# Side-chain swaps in a nanobody against an SCP2 domain-containing protein

The target is an SCP2 domain-containing protein from the TACK group.

Target sequence: MNLSTTSSCLFLSEQWVRRMGTAIEKAKATDPEVKSLASEFSISVAYVISNIPKRLQQIYNSDRVAIYVELEEGVLKRFTAAKDIPKEKDPNFTVESGYGTAKSIFLGEMNLASAFVRRAFKVKPFTRIYANPSFSAKSLTTFNVLLKVMHKVETEFPE

Starting nanobody, numbered sequentially along the chain: QVQLVESGGGLVQPGGSLRLSCAASGFTSRIRLMGWYRQAPGKQRELVARFSRDGSTDYADSVKGRFTISGDNAKNTVYLQMNSLKPEDTAVYYCNAYEYRSDYGYDLRQYWGQGTQVTVSS

Modelled complex:
Amino acid sequence: MNLSTTSSCLFLSEQWVRRMGTAIEKAKATDPEVKSLASEFSISVAYVISNIPKRLQQIYNSDRVAIYVELEEGVLKRFTAAKDIPKEKDPNFTVESGYGTAKSIFLGEMNLASAFVRRAFKVKPFTRIYANPSFSAKSLTTFNVLLKVMHKVETEFPE
Amino acid sequence: QVQLVESGGGLVQPGGSLRLSCAASGFTSRIRLMGWYRQAPGKQRELVARFSRDGSTDYADSVKGRFTISGDNAKNTVYLQMNSLKPEDTAVYYCNAYEYRSDYGYDLRQYWGQGTQVTVSS
């Protein structure tokens, strides 16, 4: 087996989400901040990203991709990429944006709180954000920690 | 098919100890995590402890210092040593396992045992 340590994977591809899941799992063993997420919090989020580049359009036969993330009591249960949100899932939040916003968030050029306040992405259902402020705050903290881990994985951004 | 078999539950006095075992069989892919959840009558199921294949552990705050989870990867078996038991530990204890199962990304499939009763009473 000869694996290139400098190989990157295509942003939002199936291989990319697989590497994200693996990286998060490994980080739980070695990173105290990630480990502290491990036992207590459950959330599911679908991120529907529109206006995706042609290379991704060809993969998904669609102008959009849905990223689905499911944490169950601190276990990363799913991190998947597909044309549509999984049919039998009812995520706590659905997030929507264009590709440019998604890329900016991943690159750390736009933080999640700023993106929400500036309406760079939409979060649905909007009323749930206010109905449980502590859940919403914990969700934000959790995904900020996950993003730090994800930044460490070498990623190719299609144009 | 996939089976998780628990053993070691029972009746014990406060301050006593029990050791639970859970043996896994029938998995076609690698088990990533095994652990224990518990459910007392009228309460929600809660995490007790988890054991990762890489040897790392995770515990609920209510059991830290009293319970120890360990595993034998060669036997696909996880153990929960429960010391200094209290009446509030009374519950059905369920073995749980996560199997890696996706060609479409990262996806864990979850399995549950039938449960074993632990009762802490005078």
């Amino acid at each position: 087996m000869n694996l290139s340590t400098t190989s990157s994977c295509l942003f939002l591809s199936e291989q990319w989400v697989r590497r994200m899941g693996t990286a998060i799992e490994k980080a739980k063993a070695t990173d105290p901040e990630v480990k502290s997420l491990a036992s207590e919090f459950s959330i599911s989020v679908a991120y529907v990203i529109s206006n995706i580049p042609k290379r991704l359009q060809q993969i998904y036969n669609s102008d959009r991709v849905a990223i689905y993330v499911e944490l169950e009591e601190g276990v990363l249960k799913r991190f998947t990429a597909a044309k549509d949100i999984p049919k039998e899932k009812d995520p706590n939040f659905t997030v929507e944006s264009g590709y440019g916003t998604a890329k900016s968030i991943f690159l750390g050029e736009m933080n999640l709180a700023s993106a929400f306040v500036r309406r760079a992405f939409k979060v649905k259902p909007f009323t749930r954000i206010y109905a449980n402020p502590s859940f919403s705050a914990k969700s934000l903290t959790t995904f900020n920690v996950l993003l730090k881990v994800m930044h460490k994985v070498e990623t190719e951004f299609p144009e | 098919q996939v089976q998780l078999v628990e053993s070691g539950g029972g009746l014990v006095q406060p301050g006593g100890s029990l050791r639970l075992s859970c043996a896994a069989s029938g998995f076609t892919s690698r088990i990533r995590l095994m652990g224990w959840y518990r459910q007392a009558p009228g309460k929600q199921r809660e995490l007790v402890a988890r054991f990762s294949r890489d040897g790392s552990t995770d515990y609920a705050d209510s059991v830290k210092g009293r319970f120890t989870i360990s595993g034998d990867n060669a036997k696909n078996t996880v153990y929960l040593q429960m010391n200094s038991l209290k009446p509030e530990d009374t519950a059905v204890y369920y073995c749980n396992a996560y199997e890696y199962r996706s060609d479409y990304g990262y996806d864990l499939r979850q399995y549950w045992g039938q449960g074993t009763q632990v009762t802490v009473s005078s």

All structures and binding outcomes here come from computation, and none has been measured.

## Y106P

Problem: How would you describe the predicted impact of Y106P on binding?

Solution: Negative, most likely. The binder's Tyr106, in CDR3, lies against target Gly21, Thr22 and Leu76, hydrogen-bonds to Glu25, and pairs its backbone with that of Phe79 in a target strand. The mutant cannot be placed reliably on the target. Proline lacks both the aromatic ring and a backbone NH, so it probably gives up packing and strand pairing together. Tyr106 stays.

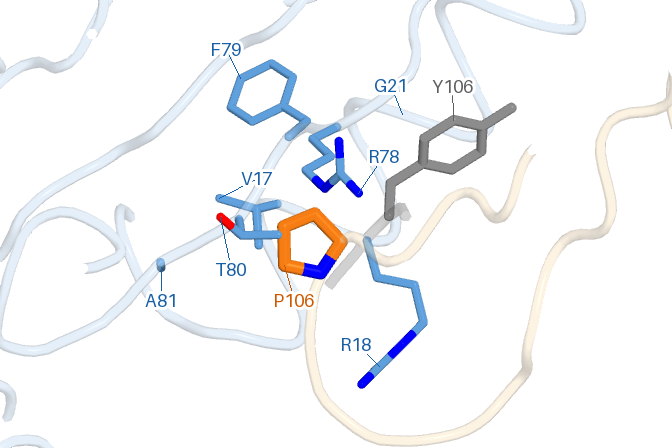
Y106P overlaid on the earlier pose near target Gly21 and Phe79, with the old side chain gray, the new one orange and target residues blue. These views use one predicted model apiece and draw its polar contacts as dashes; only those that persist from model to model count as bonds in the text.

## R50G

Problem: What is R50G expected to do to the strength of the complex?

Solution: Weaken it. The binder's Arg50, in CDR2, hydrogen-bonds to the backbone of Glu73 in a target loop and rests against target Val75. With glycine, the binding position becomes uncertain. Removing the side chain would relieve possible repulsion from target Lys28, but the lost contacts apparently matter more. The swap is dropped.

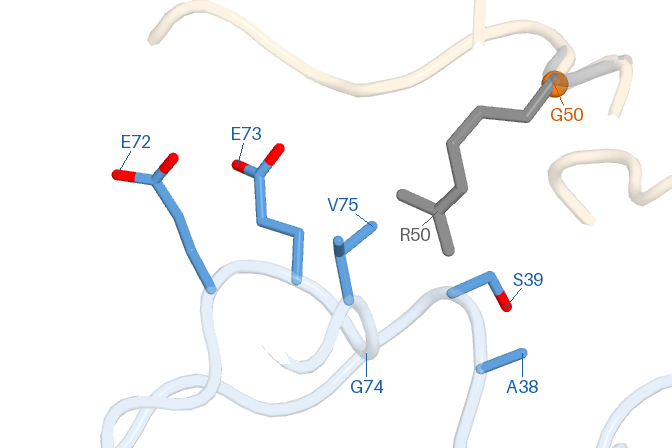
R50G overlaid on the earlier pose near target Glu73, Gly74 and Val75.

## D54S

Problem: Tell me what D54S does to predicted affinity for the target.

Solution: It raises it. The binder's Asp54, in CDR2, has no consistent contact, and serine only grazes target Glu25 and Ala29. Elsewhere, binder Ser56 now meets target Ala29, the backbone of binder Thr57 hydrogen-bonds to target Lys35, and binder Tyr98 reaches target Lys77. Removing a negative charge near Glu25 may let CDR2 settle against the helical surface. This mutant becomes the best design so far.

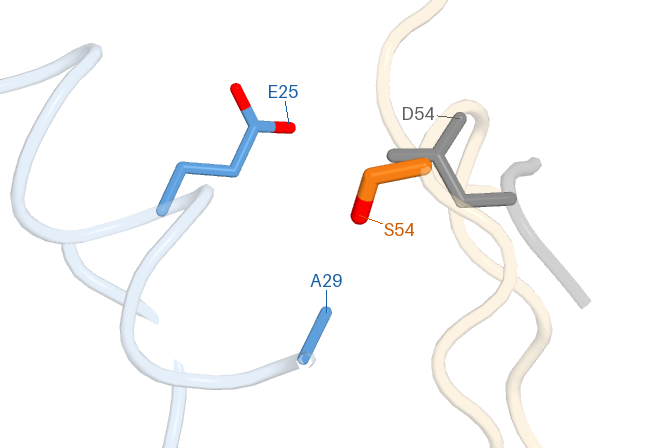
D54S beside target Glu25 and Ala29.

## S54D+G105D+D107E

Problem: Is S54D+G105D+D107E predicted to reduce binding to the target?

Solution: No, binding holds. The restored binder Asp54 skims target Glu25 and Ala29, as serine does. In CDR3, Asp105 turns glycine's glancing contacts into a backbone hydrogen bond to target Arg18 and contact with Thr80. Binder Glu107 keeps aspartate's salt bridge to target Arg78. New hydrogen bonds to target Glu25 and Glu72 appear, while binder Tyr104 loses its backbone pairing with target Ala81. Gains and losses may cancel, and none of the swaps is kept.

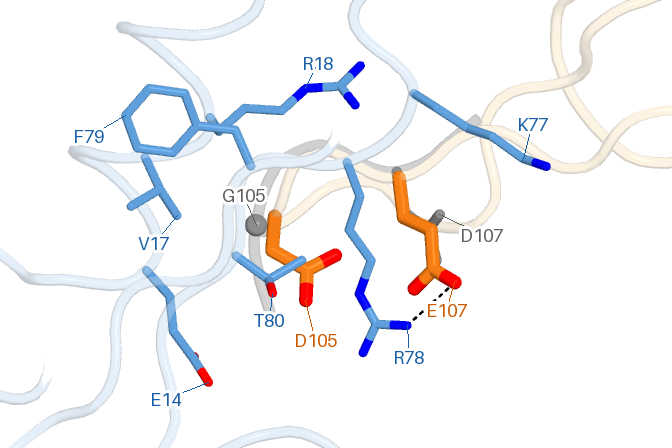
G105D and D107E near target Arg18, Arg78 and Thr80.

## R50K

Problem: What impact would you expect R50K to have on binding?

Solution: Strongly negative, most likely. Lysine keeps the positive charge, yet the mutant finds no dependable binding position. Charge alone therefore seems insufficient. Arginine's longer reach and flat guanidinium group may be what let it hydrogen-bond to the target's Glu73 backbone while lying against Val75. The binder keeps Arg50.

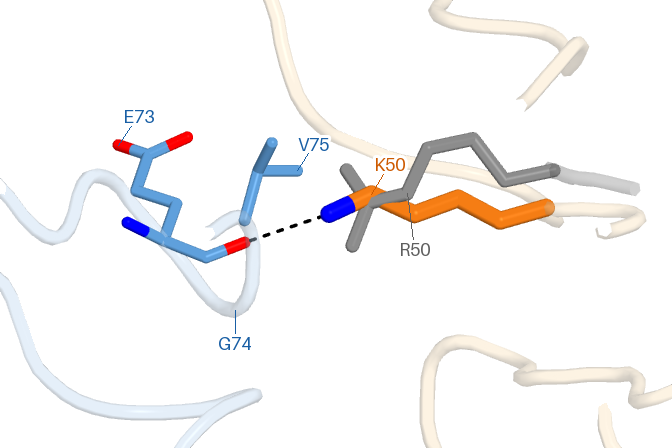
R50K beside target Glu73, Gly74 and Val75.

## Y100R

Problem: What does Y100R do to the modelled strength of the complex?

Solution: Nothing notable. The binder's Tyr100, in CDR3, only brushes Arg18 on a target helix, and arginine puts a second positive charge there. Binder Tyr106 regains a hydrogen bond to target Glu25, while binder Tyr104 loses its backbone bond to target Ala81. Any repulsion seems mild or offset, and the swap is not adopted.

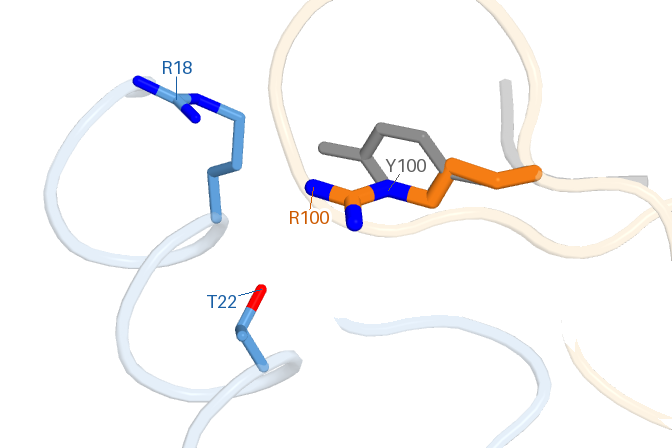
Y100R near target Arg18 and Thr22.

## Y100L

Problem: Tell me what Y100L is computed to do to affinity.

Solution: Raise it. Leucine makes real contact with target Arg18, which tyrosine hardly reaches. Arginine has a hydrocarbon stem, and a compact nonpolar side chain plausibly fits it well. The backbone of binder Gly105 also gains a hydrogen bond to Arg18. These gains appear to outweigh binder Arg30 approaching that same positive charge and binder Tyr104 losing its bond to target Ala81. Y100L joins D54S in the best design so far.

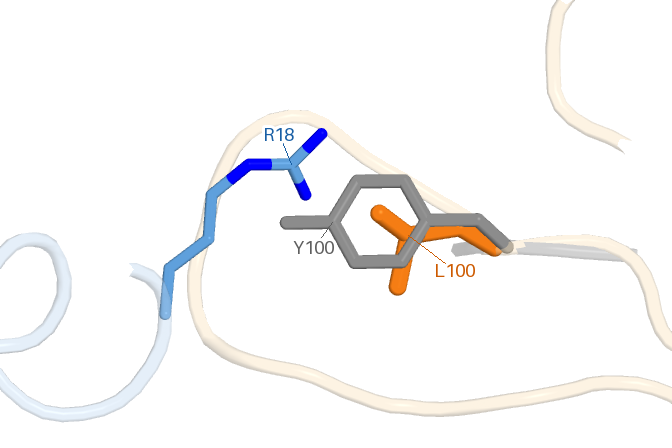
Y100L beside target Arg18.

## G105E

Problem: Does G105E reduce predicted binding to the target?

Solution: Yes, sharply. The binder's Gly105 uses its backbone to hydrogen-bond with target Glu14 and Arg18. Glutamate loses both bonds, although it touches target Glu14, Val17 and Thr80 and hydrogen-bonds to the Ala81 backbone. Its negative charge sits beside Glu14, so repulsion and a displaced backbone probably outweigh the added contact. The shorter aspartate, tolerated earlier alongside other swaps, shows no such charge conflict. Gly105 stays.

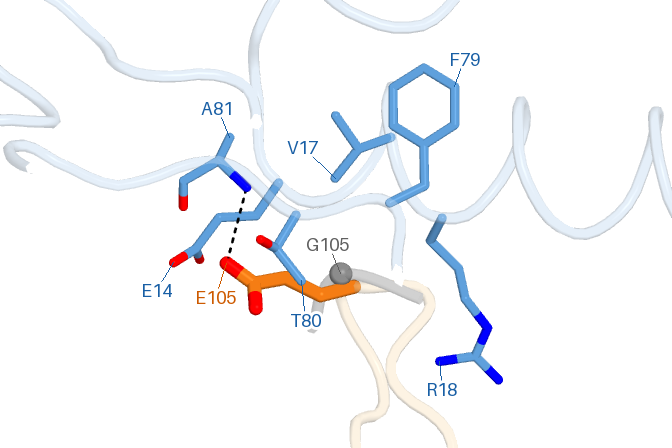
G105E among target Glu14, Val17, Arg18, Thr80 and Ala81.

## S52Y+S102P+Y104G

Problem: How would you describe the predicted impact of S52Y+S102P+Y104G on binding?

Solution: Positive, most likely. In the binder's CDR2, Tyr52 lies against target Lys28, where serine has no lasting contact. In CDR3, Pro102 gives up serine's backbone hydrogen bond to target Arg18, while Gly104 gains one and sheds tyrosine's contact with target Glu14. Binder Arg30 no longer sits near Arg18, and binder Tyr98 leaves target Lys77. A ring along lysine's stem and a reshaped loop could both help, but their shares cannot be separated. All three swaps enter the best design so far.

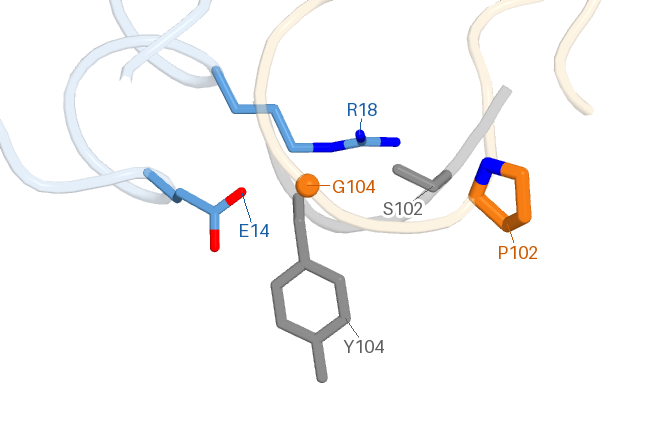
Y104G and S102P near target Glu14 and Arg18.

## L33I

Problem: What is L33I expected to do to the strength of the complex?

Solution: Nothing notable. At binder position 33, in CDR1, leucine and isoleucine both touch Val75 on a target strand. Binder Ser56 loses contact with target Lys28 at no evident cost. Either branched nonpolar side chain seems to suit the valine, and Leu33 is retained.

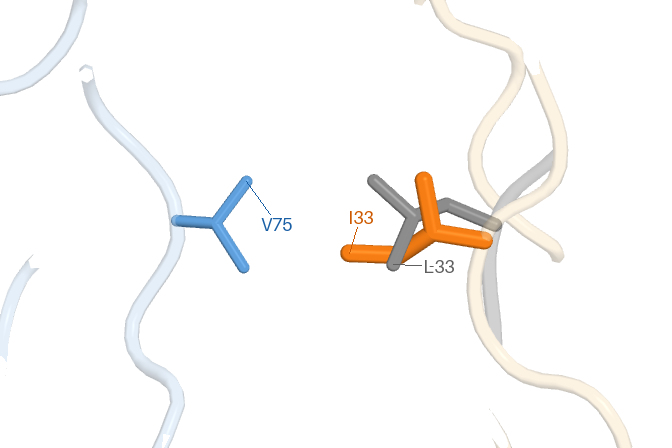
L33I beside target Val75.

## Y98W+G105L+Y106R

Problem: Tell me what Y98W+G105L+Y106R does to predicted affinity.

Solution: It lowers it greatly, and the model cannot settle on a bound arrangement. Before these CDR3 swaps, binder Tyr98 touches target Val75, binder Gly105 hydrogen-bonds to target Arg18, and binder Tyr106 nestles among target Gly21, Thr22, Leu76 and Phe79. Losing Tyr106 is a reasonable suspect given the proline result, but extra bulk at 98 or 105 could contribute. The mutant is discarded.

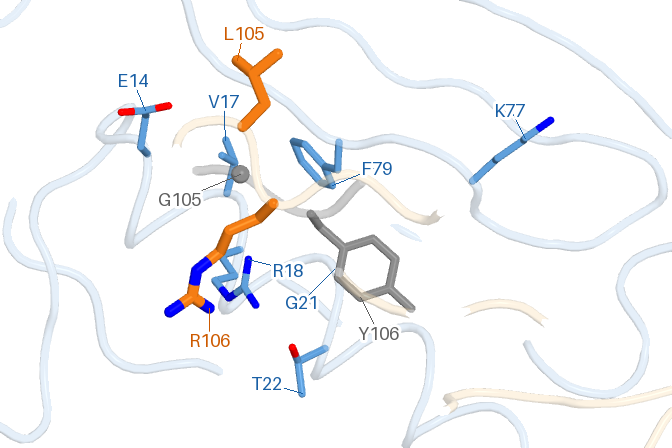
Y106R and G105L overlaid on the earlier pose near target Arg18, Gly21, Thr22 and Phe79.

## Y106Q

Problem: Is Y106Q predicted to reduce binding to the target?

Solution: Yes, severely, and no trustworthy complex emerges. Unlike proline, glutamine keeps the backbone NH for pairing with target Phe79, and its amide could in principle hydrogen-bond to target Glu25. That this is not enough suggests tyrosine's ring matters in itself, filling the space between the target's helix and strand. The binder keeps Tyr106.

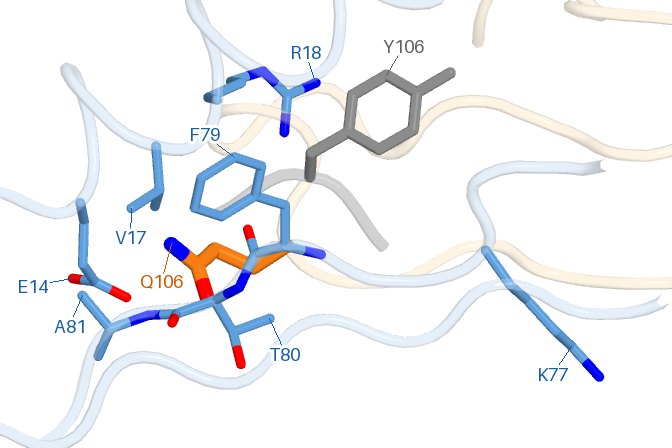
Y106Q overlaid on the earlier pose near target Val17, Arg18 and Phe79.

## R101G+G105S+L108D

Problem: What impact would you expect R101G+G105S+L108D to have on binding?

Solution: Strongly negative, most likely. In the binder's CDR3, positions 101 and 105 lose their backbone hydrogen bonds to target Arg18, though Ser105 still touches it. Asp108 keeps leucine's backbone pairing and contact with target Lys77 and adds a salt bridge. Binder Asp103 also gains a salt bridge to Arg18, but binder Leu100 leaves that residue, and binder Ser56 loses target Lys28 and Lys35. New charge pairs apparently cannot repay the disturbed fit. No single swap can be blamed, and all are dropped.

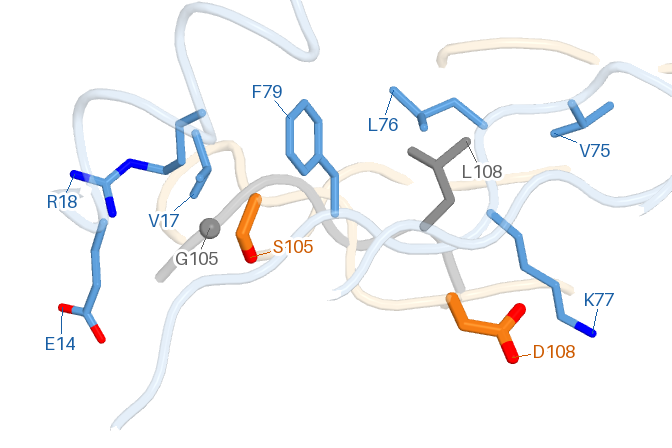
L108D and G105S near target Arg18 and Lys77.

## L33I+G104D+Q110L

Problem: What does L33I+G104D+Q110L do to the modelled strength of the complex?

Solution: It weakens it. Binder Ile33 keeps contact with target Val75 and makes little difference alone, which points toward the CDR3 swaps. Binder Asp104 loses glycine's backbone hydrogen bond to target Arg18, though binder Asp103 gains one, and brings a negative charge against target Glu14. Binder Leu110 cannot make glutamine's hydrogen bond to target Lys77. Either change could be costly, and the mutant is set aside.

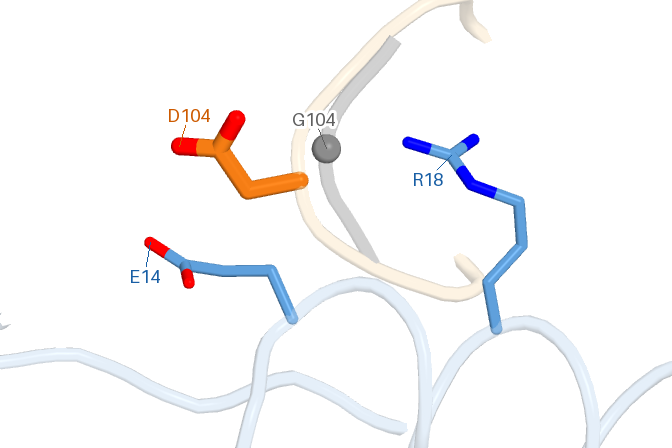
G104D near target Glu14 and Arg18.

## L100I

Problem: Tell me what L100I does to computed affinity for the target.

Solution: It leaves it essentially unchanged. Isoleucine lies against target Arg18 as leucine does, and binder Tyr98 regains contact with target Lys77. This supports the idea that a medium-sized nonpolar side chain suits the spot, whatever its branching. The binder keeps Leu100.

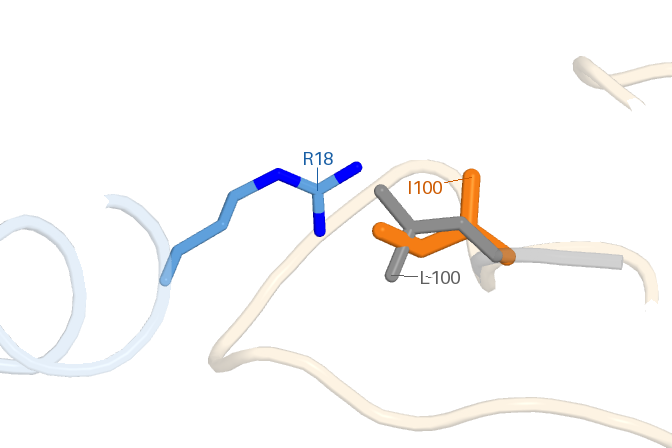
L100I beside target Arg18.

## G105N

Problem: Does G105N reduce predicted binding to the target?

Solution: No, binding holds. Asparagine preserves glycine's backbone hydrogen bond to target Arg18, touches Glu14, Val17 and Thr80, and hydrogen-bonds to Glu14 and the Ala81 backbone. Being short and neutral, it plausibly avoids glutamate's conflict with Glu14. Binder Ser56 meanwhile loses target Lys28 and Lys35, which may offset the gains. Gly105 remains.

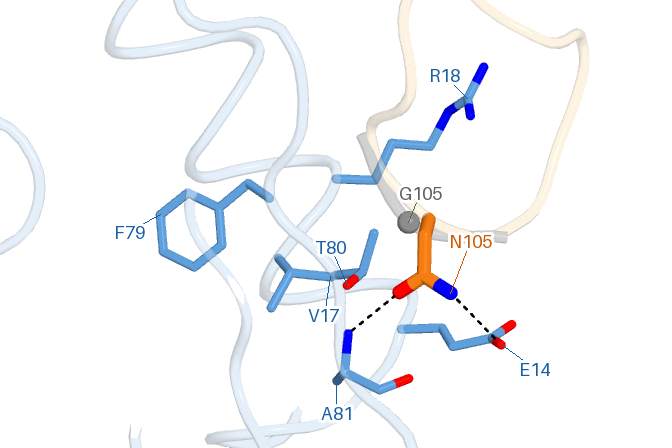
G105N among target Glu14, Val17, Arg18, Thr80 and Ala81.

## R50S

Problem: How would you describe the predicted impact of R50S on binding?

Solution: Strongly negative, most likely, with the binder's placement left in doubt. Serine can donate a hydrogen bond, but is probably too short to reach the target's Glu73 backbone or cover Val75. Together with glycine and lysine, it suggests a need for arginine's particular shape. Arg50 stays.

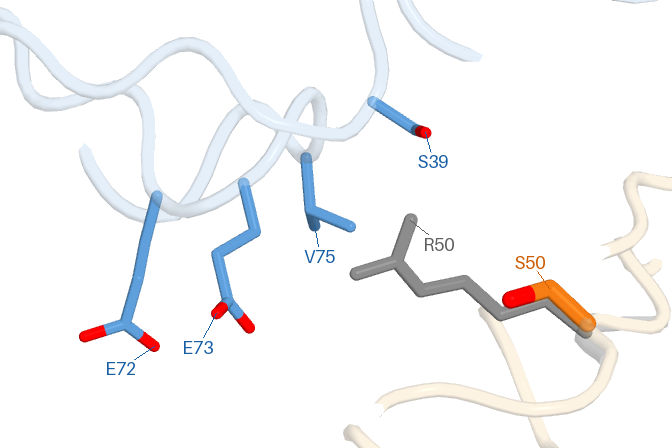
R50S overlaid on the earlier pose near target Glu72, Glu73 and Val75.

## D58E

Problem: What is D58E expected to do to the strength of the complex?

Solution: Nothing notable. Either acid at binder position 58, in CDR2, forms a salt bridge with target Lys28, whose flexible side chain probably accommodates the extra length. Binder Ser56 and Thr57 lose their hydrogen bonds to target Lys35 with no clear penalty. The swap is not carried forward.

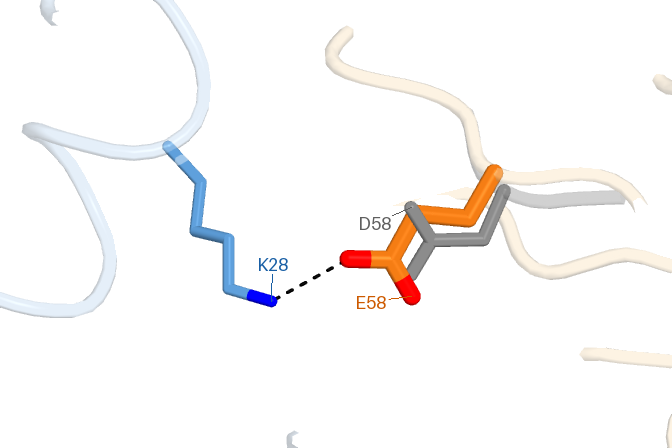
D58E beside target Lys28.

## What the predictions favor for this target

The best design overall carries S52Y+D54S+Y100L+S102P+Y104G. It is predicted to bind far better than the starting nanobody, with a confidently modelled interface.

Final sequence: QVQLVESGGGLVQPGGSLRLSCAASGFTSRIRLMGWYRQAPGKQRELVARFYRSGSTDYADSVKGRFTISGDNAKNTVYLQMNSLKPEDTAVYYCNAYELRPDGGYDLRQYWGQGTQVTVSS

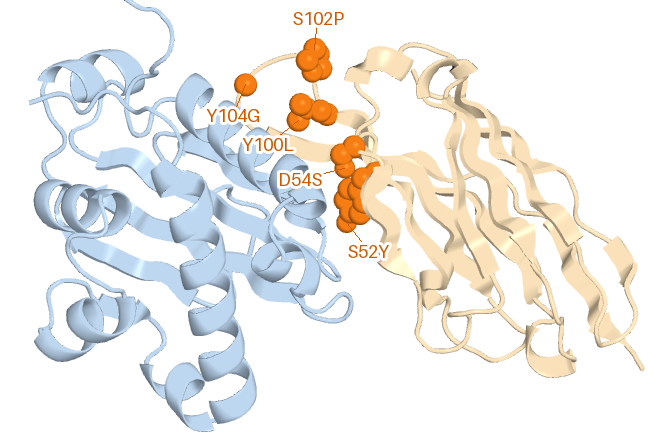
The whole final complex, with the target pale blue, the binder pale orange and the side chains that differ from the start as orange spheres.

The predictions favor keeping binder Arg50 and Tyr106 above all, since every replacement tried fares worse. Arg50 reaches the target's Glu73 backbone and Val75. Tyr106 sets a ring between helix and strand while pairing with target Phe79. Along that strand, the favored design also has an acid at binder position 107 for target Arg78, Leu108 and Gln110 for target Lys77, and Tyr98 and leucine or isoleucine at 33 for target Val75.

Around target Arg18, the models prefer leucine or isoleucine at binder position 100 and backbone hydrogen bonds from 101, 104 and 105. Glycine serves at 104 and 105, and asparagine does about as well at 105. On the rest of the helical surface, binder Arg32 pairs with target Glu25, and serine is preferred to aspartate at nearby binder position 54. Target Lys28 takes either acid at binder position 58, along with Tyr52, whose individual benefit is untested.

The predictions argue against pressing a negative charge against target Glu14, treating lysine as a substitute for binder Arg50, or trading established packing and backbone hydrogen bonds for extra salt bridges.